Researcher: The target is an RRM domain-containing protein from Helobdella robusta: EVDGRSIWVGNVDYGATLKGMNKHFEQCGLIKSTKILRDKYSGKPKGFAYIEFLDVVSIKLALKLNESLFCGRQIKVTAKRTNIHGLSTTDRKPRGRGIRSRG

The starting nanobody, numbered sequentially, is: QVQLQESGGGLVQAGGSLRLSCAASGRTSRIASMGWFRQAPGKEREFVAAILVSSGSTYDADSVKGRFAISRDNAKNTVYLQMNSLKPEDTAVYYCAAFIWRSGGTKSRAKSYWGQGTQVTVSS

Backbone model:
């Protein structure tokens, strides 16, 4: 799924660009999307980004870029985890989520 | 070393169709995925569509969903992008990309390769 093919990138310099981010992570695989998160009202960067790869193999390669230098900062790279946000997957135990049957 | 050569671009009127081709040559045995990206003037390069070699799974961008389709000829190491219902907003240089992945003993090897691009222009 999308989150299983995605990483979270932290400590991202405010001057980072989509082009620069993609260039840094293309060694890990082809990138479907990159989002540098910004405050909706000010437009200022929040210091982190998400990157979605095409193939799950790219996640383990991208994790090797944890603490690599990007835009003069050591970035943090972690896998994006869907089970923390309540999303259902087959590798999570999909227990009667949100349902309490009176049966 | 992998070389990618795009072809099939050109000028087409809105509503028309084009088929792009990307032939891979050189050391192609470890290609894990191939895909298409595009860059319009003054914009960042963006993902269009891709195919995973091992599973045959395909992905496409929301902006082209239902209009573009990627396919692959395994025997020729060639991918195609069928572009239908073209809009002026689809005008861009289209780039083919390939990802080479190899699991080797103590060290994994990975690299992305890009073609030179082919121009697609959609007039109204």
């Amino acid at each position: 799924e999308v989150d299983g093919r995605s990483i979270w990138v932290g400590n991202v310099d405010y001057g980072a660009t989509l082009k620069g981010m993609n260039k840094h992570f293309e060694q890990c695989g082809l990138i479907k999307s990159t989002k540098i998160l910004r405050d909706k009202y000010s437009g200022k960067p929040k210091g982190f980004a998400y990157i979605e790869f095409l193939d799950v193999v790219s996640i383990k390669l991208a994790l090797k870029l944890n603490e690599s230098l990007f835009c003069g900062r050591q970035i943090k790279v972690t896998a994006k985890r869907t089970n923390i946000h309540g999303l259902s997957t087959t590798d999570r135990k999909p227990r009667g989520r949100g349902i309490r049957s009176r049966g | 070393q992998v070389q990618l050569q795009e072809s099939g671009g050109g000028l087409v009127q809105a509503g028309g169709s084009l088929r792009l081709s990307c032939a891979a040559s050189g050391r192609t045995s470890r290609i894990a995925s191939m895909g298409w990206f595009r860059q319009a003037p003054g914009k960042e390069r963006e993902f269009v569509a891709a195919i995973l070699v091992s599973s045959g799974s395909t992905y496409d961008a929301d902006s082209v969903k239902g209009r573009f389709a990627i396919s692959r000829d395994n025997a020729k190491n060639t991918v195609y992008l069928q572009m239908n219902s073209l809009k002026p907003e689809d005008t861009a240089v289209y780039y083919c990309a390939a990802f080479i992945w190899r699991s080797g003993g103590t060290k994994s090897r990975a690299k992305s390769y890009w073609g030179q691009g082919t121009q697609v222009t959609v007039s109204s």

Modeller: All structures and effects on binding here are computed, not measured.

Researcher: Would A50→Y with S108→Y disrupt binding? The binder's A50, in CDR2, rests against target L54, and its S108, in CDR3, grazes target L61 and K64.

Modeller: Yes, predicted binding is severely disrupted, and no reliable placement emerges. Either bulky ring may crowd the interface.

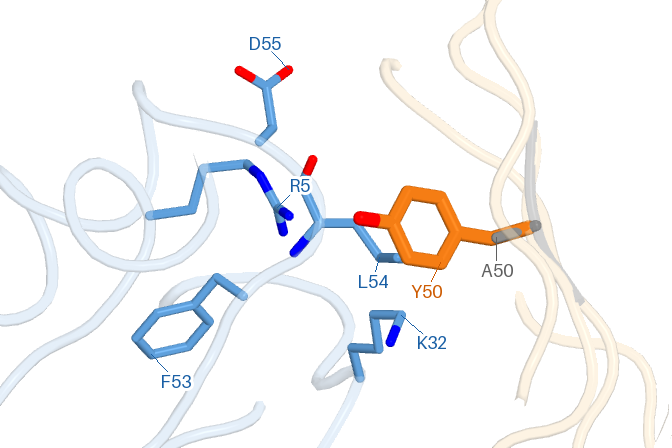
A50→Y overlaid on the earlier pose near target K32, L54 and D55, with the old side chain gray, the new orange and the target blue. Here and below, any dashes link polar atoms that lie close in one sampled model; the text follows the consensus of the predictions, so the two can differ.

Researcher: Is S33→Q with L52→Y better or worse than the start? S33 in CDR1 brushes target L30; L52 in CDR2 lies against target L54 and D55.

Modeller: Predicted to be worse. The binder docks differently, with Q33 against target L30, Y52 against E26 and G29, and both hydrogen-bonding to target backbone. The larger pair may not fit the original arrangement.

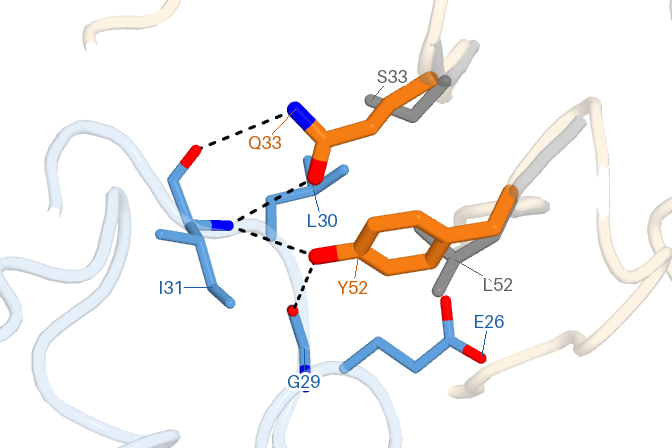
S33→Q and L52→Y near target E26, G29, L30 and I31, with the old binder overlaid on the new pose.

Researcher: Is S33→D with G35→P beneficial, detrimental or neutral? Both CDR1 residues lightly touch target L30.

Modeller: Strongly detrimental in the prediction, with no dependable pose. A charge beside leucine could be costly, or proline could distort the binder's strand.

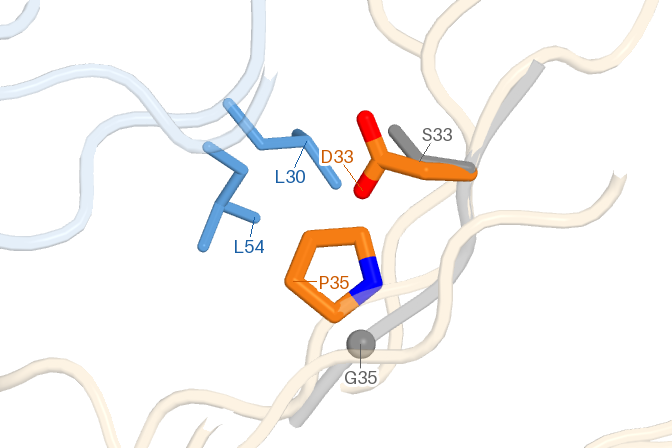
S33→D and G35→P overlaid on the earlier pose near target L30 and L54.

Researcher: Would T106→L with A110→G, both in CDR3, disrupt binding? T106 has no lasting contact, and A110 skims target Q27 and L61.

Modeller: No, predicted binding improves, making this the current lead. L106 makes no lasting contact either, and G110 only brushes Q27. Binder F99 gains contact with Q27, while W114 stops packing against target E26. Glycine may let the loop settle differently, but neither substitution is isolated.

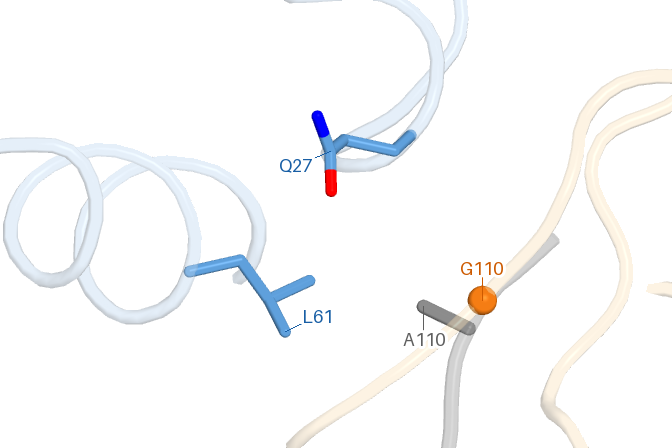
A110→G beside target Q27 and L61.

Researcher: Is G110→R better or worse than the current lead? That glycine just reaches target Q27.

Modeller: Far worse by prediction, with no credible pose. There is probably too little room for a long, charged side chain.

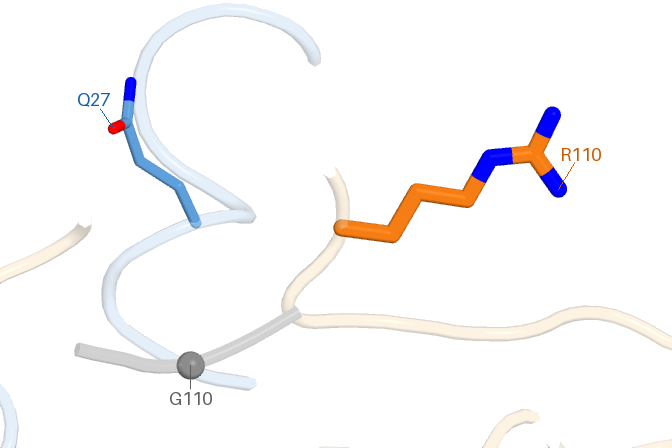
G110→R overlaid on the earlier pose near target Q27.

Researcher: How would you label L52→K with S112→H? L52 contacts target D55; S112, in CDR3, nestles against target E26 and hydrogen-bonds to its backbone.

Modeller: Strongly detrimental, as modelled. K52 forms a salt bridge with D55, and H112 touches target E26 and L30, but the backbone bond disappears, as does binder W114's hydrogen bond to E26. Those losses may outweigh the new charge pair.

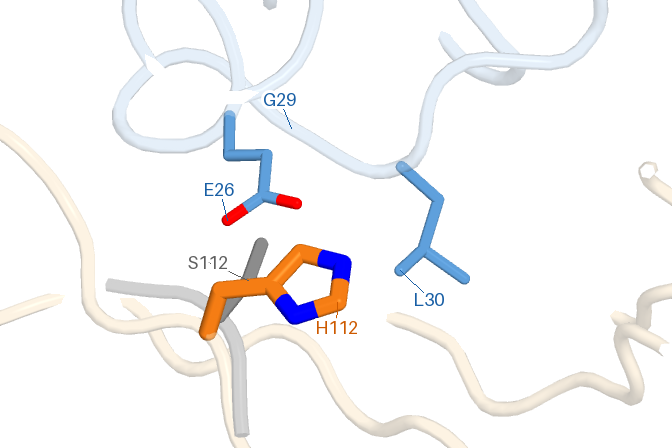
S112→H beside target E26, G29 and L30.

Researcher: Would Y59→S in CDR2 disrupt binding? The tyrosine leans on target L54.

Modeller: No, it enhances predicted binding and becomes the current lead. Serine hardly reaches L54, while binder W114 again packs against target E26. Removing the ring may let the binder seat more comfortably.

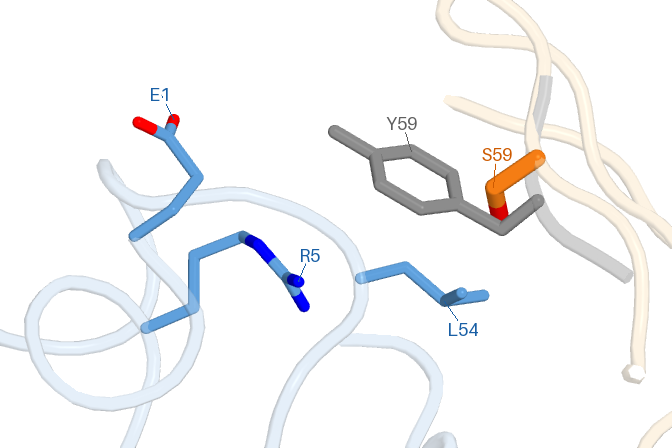
Y59→S near target E1, R5 and L54.

Researcher: Is A50→Y alone better or worse? The alanine still sits against target L54.

Modeller: Predicted to be far worse, although tyrosine touches L54 and hydrogen-bonds to its backbone. The space probably suits a small residue, and this substitution could account for the first design's result too.

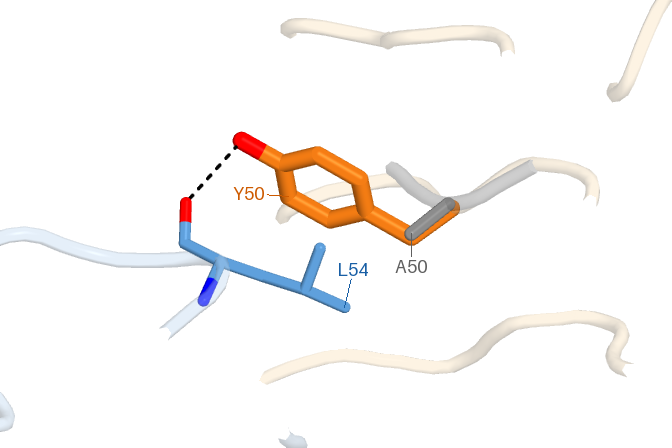
A50→Y beside target L54.

Researcher: Which label fits K111→R in CDR3? The lysine grazes target E26 and Q27.

Modeller: Neutral in the prediction, so the current lead stays. Arginine keeps the charge and makes no persistent contact, suggesting this side chain contributes little.

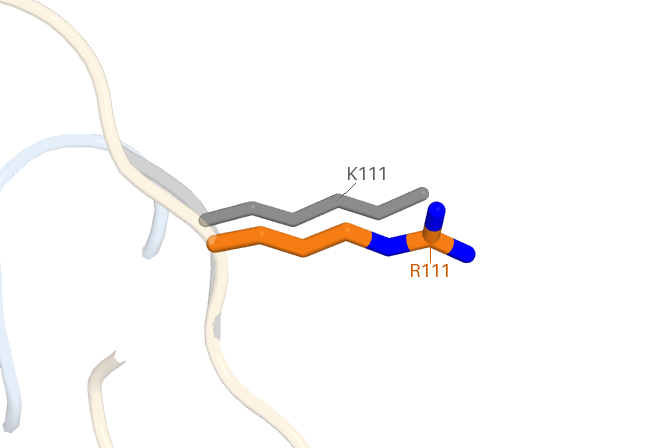
K111→R, with no target residue close enough to draw.

Researcher: Would A32→Y with S112→T disrupt binding? A32 in CDR1 has no stable contact, while S112 touches target E26 and bonds to its backbone.

Modeller: No, computed binding improves, and this becomes the current lead. Y32 lies against target D55 and V57 and hydrogen-bonds to D55. T112 retains a hydroxyl and both E26 interactions. Binder F37 takes over from A97 against target L30, and W114 loses its E26 packing. The added tyrosine contacts plausibly help, though threonine may contribute.

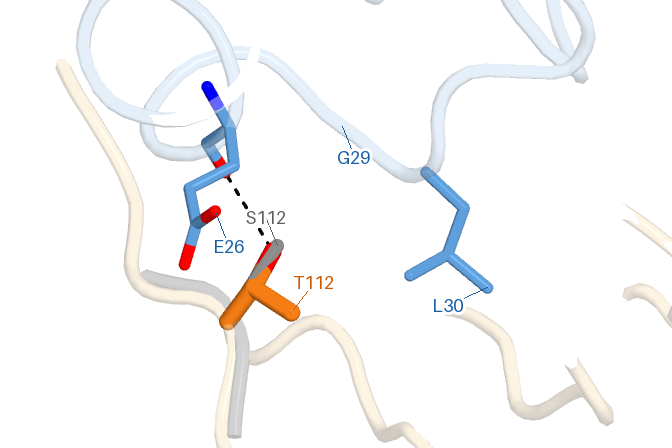
S112→T beside target E26, G29 and L30.

Researcher: Is G110→P better or worse? In the current lead, G110 shares a backbone-to-backbone hydrogen bond with target Q27.

Modeller: Neither; predicted binding is about equal, and it is not kept. That bond goes, as does binder F99's contact with Q27, but proline meets target L61 and binder W101 reaches target K60. The exchanges may cancel.

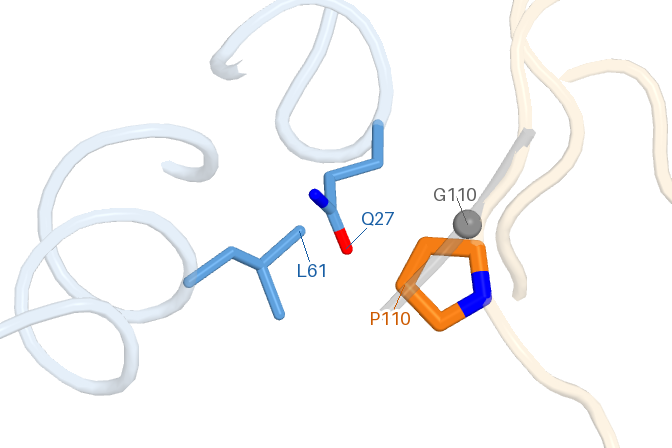
G110→P beside target Q27 and L61.

Researcher: What is the label for K111→H? The lysine still only skims target E26 and Q27.

Modeller: Neutral, as computed, and not carried forward. Histidine brushes the same pair, so a full positive charge seems unnecessary here.

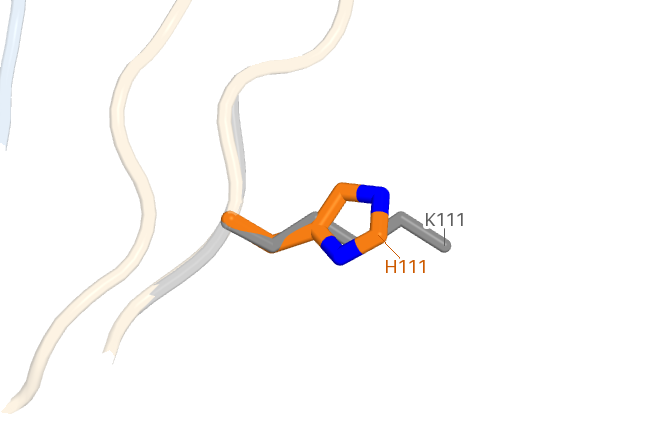
K111→H, with no target residue near enough to show.

Researcher: Would A97→V with G110→A disrupt binding? A97, in CDR3, lightly touches target L30, and G110 has its backbone bond to target Q27.

Modeller: Yes, predicted binding weakens. V97 presses against L30 while binder F37 loses that contact. A110 only grazes Q27, and binder F99 loses Q27 too. Either enlargement might nudge its neighbours away from the target.

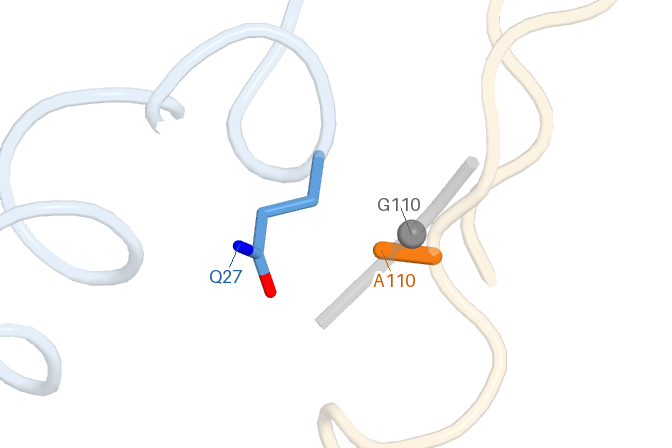
G110→A beside target Q27.

Researcher: Is S108→F with G110→V better or worse? S108 now rests against target K64, and G110 bonds to target Q27.

Modeller: Much worse in the prediction. The binder adopts another pose, with F108 against target residues including L18, I31 and T34, and V110 against target K32. Both form backbone hydrogen bonds, but the added bulk probably cannot fit where the loop sat before.

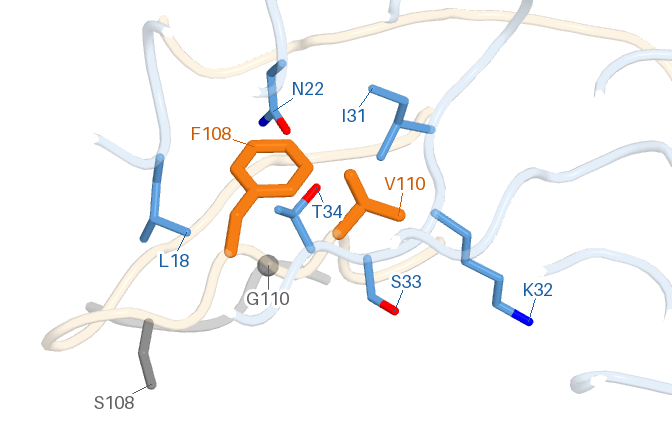
S108→F and G110→V near target L18, I31, K32 and T34, with the old binder overlaid on the new pose.

Researcher: How would you label A97→P with G110→T? Again, A97 brushes target L30 and G110 bonds to target Q27.

Modeller: Strongly detrimental, by prediction. The pose shifts, P97 has no lasting contact, and T110 merely skims target K32. Binder F37 loses L30, and F99 loses Q27 and L61. Proline may disturb the base of CDR3, or branched threonine may crowd the loop.

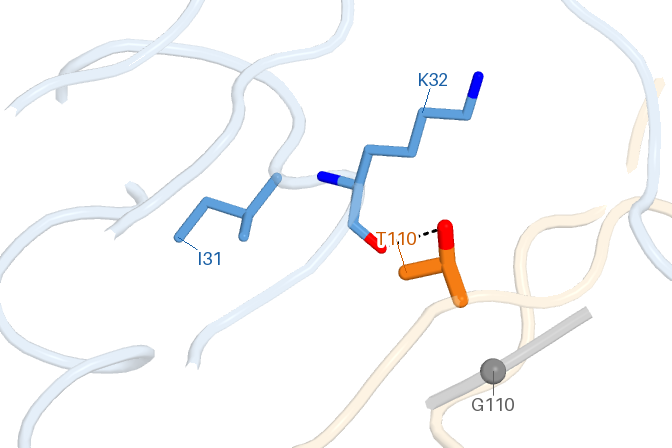
G110→T near target I31 and K32, with the old binder overlaid on the new pose.

Researcher: Would S33→V with L52→Y disrupt binding? S33 grazes target L30 and L54; L52 lies against target L54 and D55.

Modeller: Yes, modelled binding falls. V33 meets L30, Y52 keeps leucine's contacts and hydrogen-bonds to D55, and binder F47 gains L54. However, binder S59 loses a hydrogen bond to target K32, and F99 loses target L61. Extra bulk here may loosen contacts elsewhere, though both designs with Y52 also change position 33.

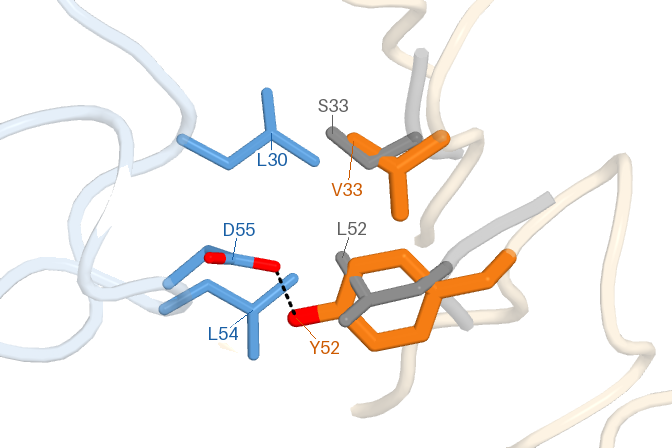
S33→V and L52→Y beside target L30, L54 and D55.

Researcher: Is Y32→H better or worse? The tyrosine touches target D55 and V57 and hydrogen-bonds to D55.

Modeller: Neither; expected binding is similar, so tyrosine stays. Histidine keeps the D55 bond and the V57 contact, suggesting that either polar ring serves.

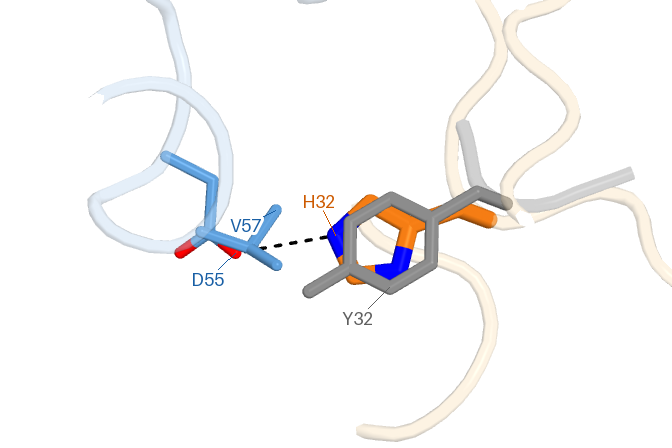
Y32→H beside target D55 and V57.

Researcher: Which label fits F99→L in CDR3? The phenylalanine spans target Q27, C28, G29, L30 and L61.

Modeller: Strongly detrimental in the prediction. Leucine reaches only G29 and L30, while binder W101 loses target V57 and T112 stops packing against target E26. The broad ring probably both covers this patch and positions its neighbours, which hydrophobicity alone cannot do.

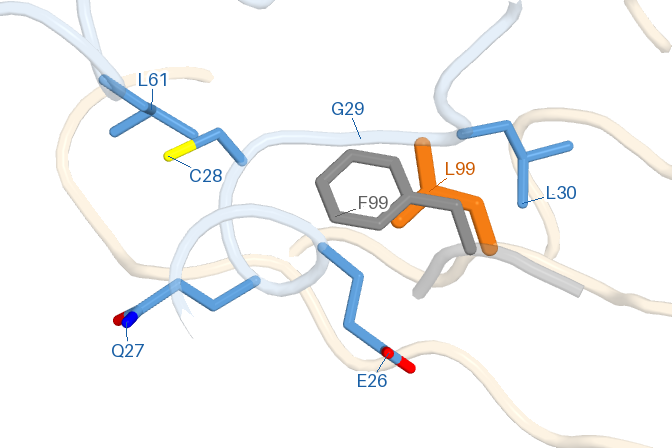
F99→L beside target E26 through L30 and L61.

Researcher: Which design is best overall?

Modeller: The one carrying A32→Y, Y59→S, T106→L, A110→G and S112→T, predicted to bind far better than the start, with a confidently modelled interface: QVQLQESGGGLVQAGGSLRLSCAASGRTSRIYSMGWFRQAPGKEREFVAAILVSSGSTSDADSVKGRFAISRDNAKNTVYLQMNSLKPEDTAVYYCAAFIWRSGGLKSRGKTYWGQGTQVTVSS

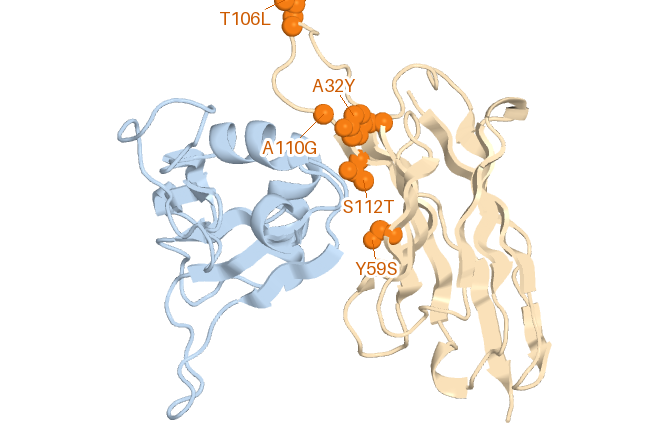
The final complex, with the target pale blue, the binder pale orange and the changed side chains as orange spheres.

Researcher: What does this target want from a binder?

Modeller: The predictions favor a broad aromatic ring at binder position 99, covering target Q27 through L30 and L61. Around it, the best design sets binder W101 against target V57 and L61, and framework F37 against target L30 and I31. They also favor a hydrogen-bonding ring at binder 32 for target D55 and V57, and a small hydroxyl side chain at 112 for the backbone of target E26.

Elsewhere they favor compact binder residues: alanine at 50 against target L54, serine at 59 near target K32, and glycine or proline at 110 beside target Q27 and L61. Position 111 tolerates arginine or histidine. Avoid tyrosine at 50, arginine at 110 and leucine at 99, and be wary of changes at 33, 52, 97 and 108, which fare poorly but appear only in pairs. An added hydrogen bond or salt bridge does not ensure better predicted binding when the surrounding fit suffers.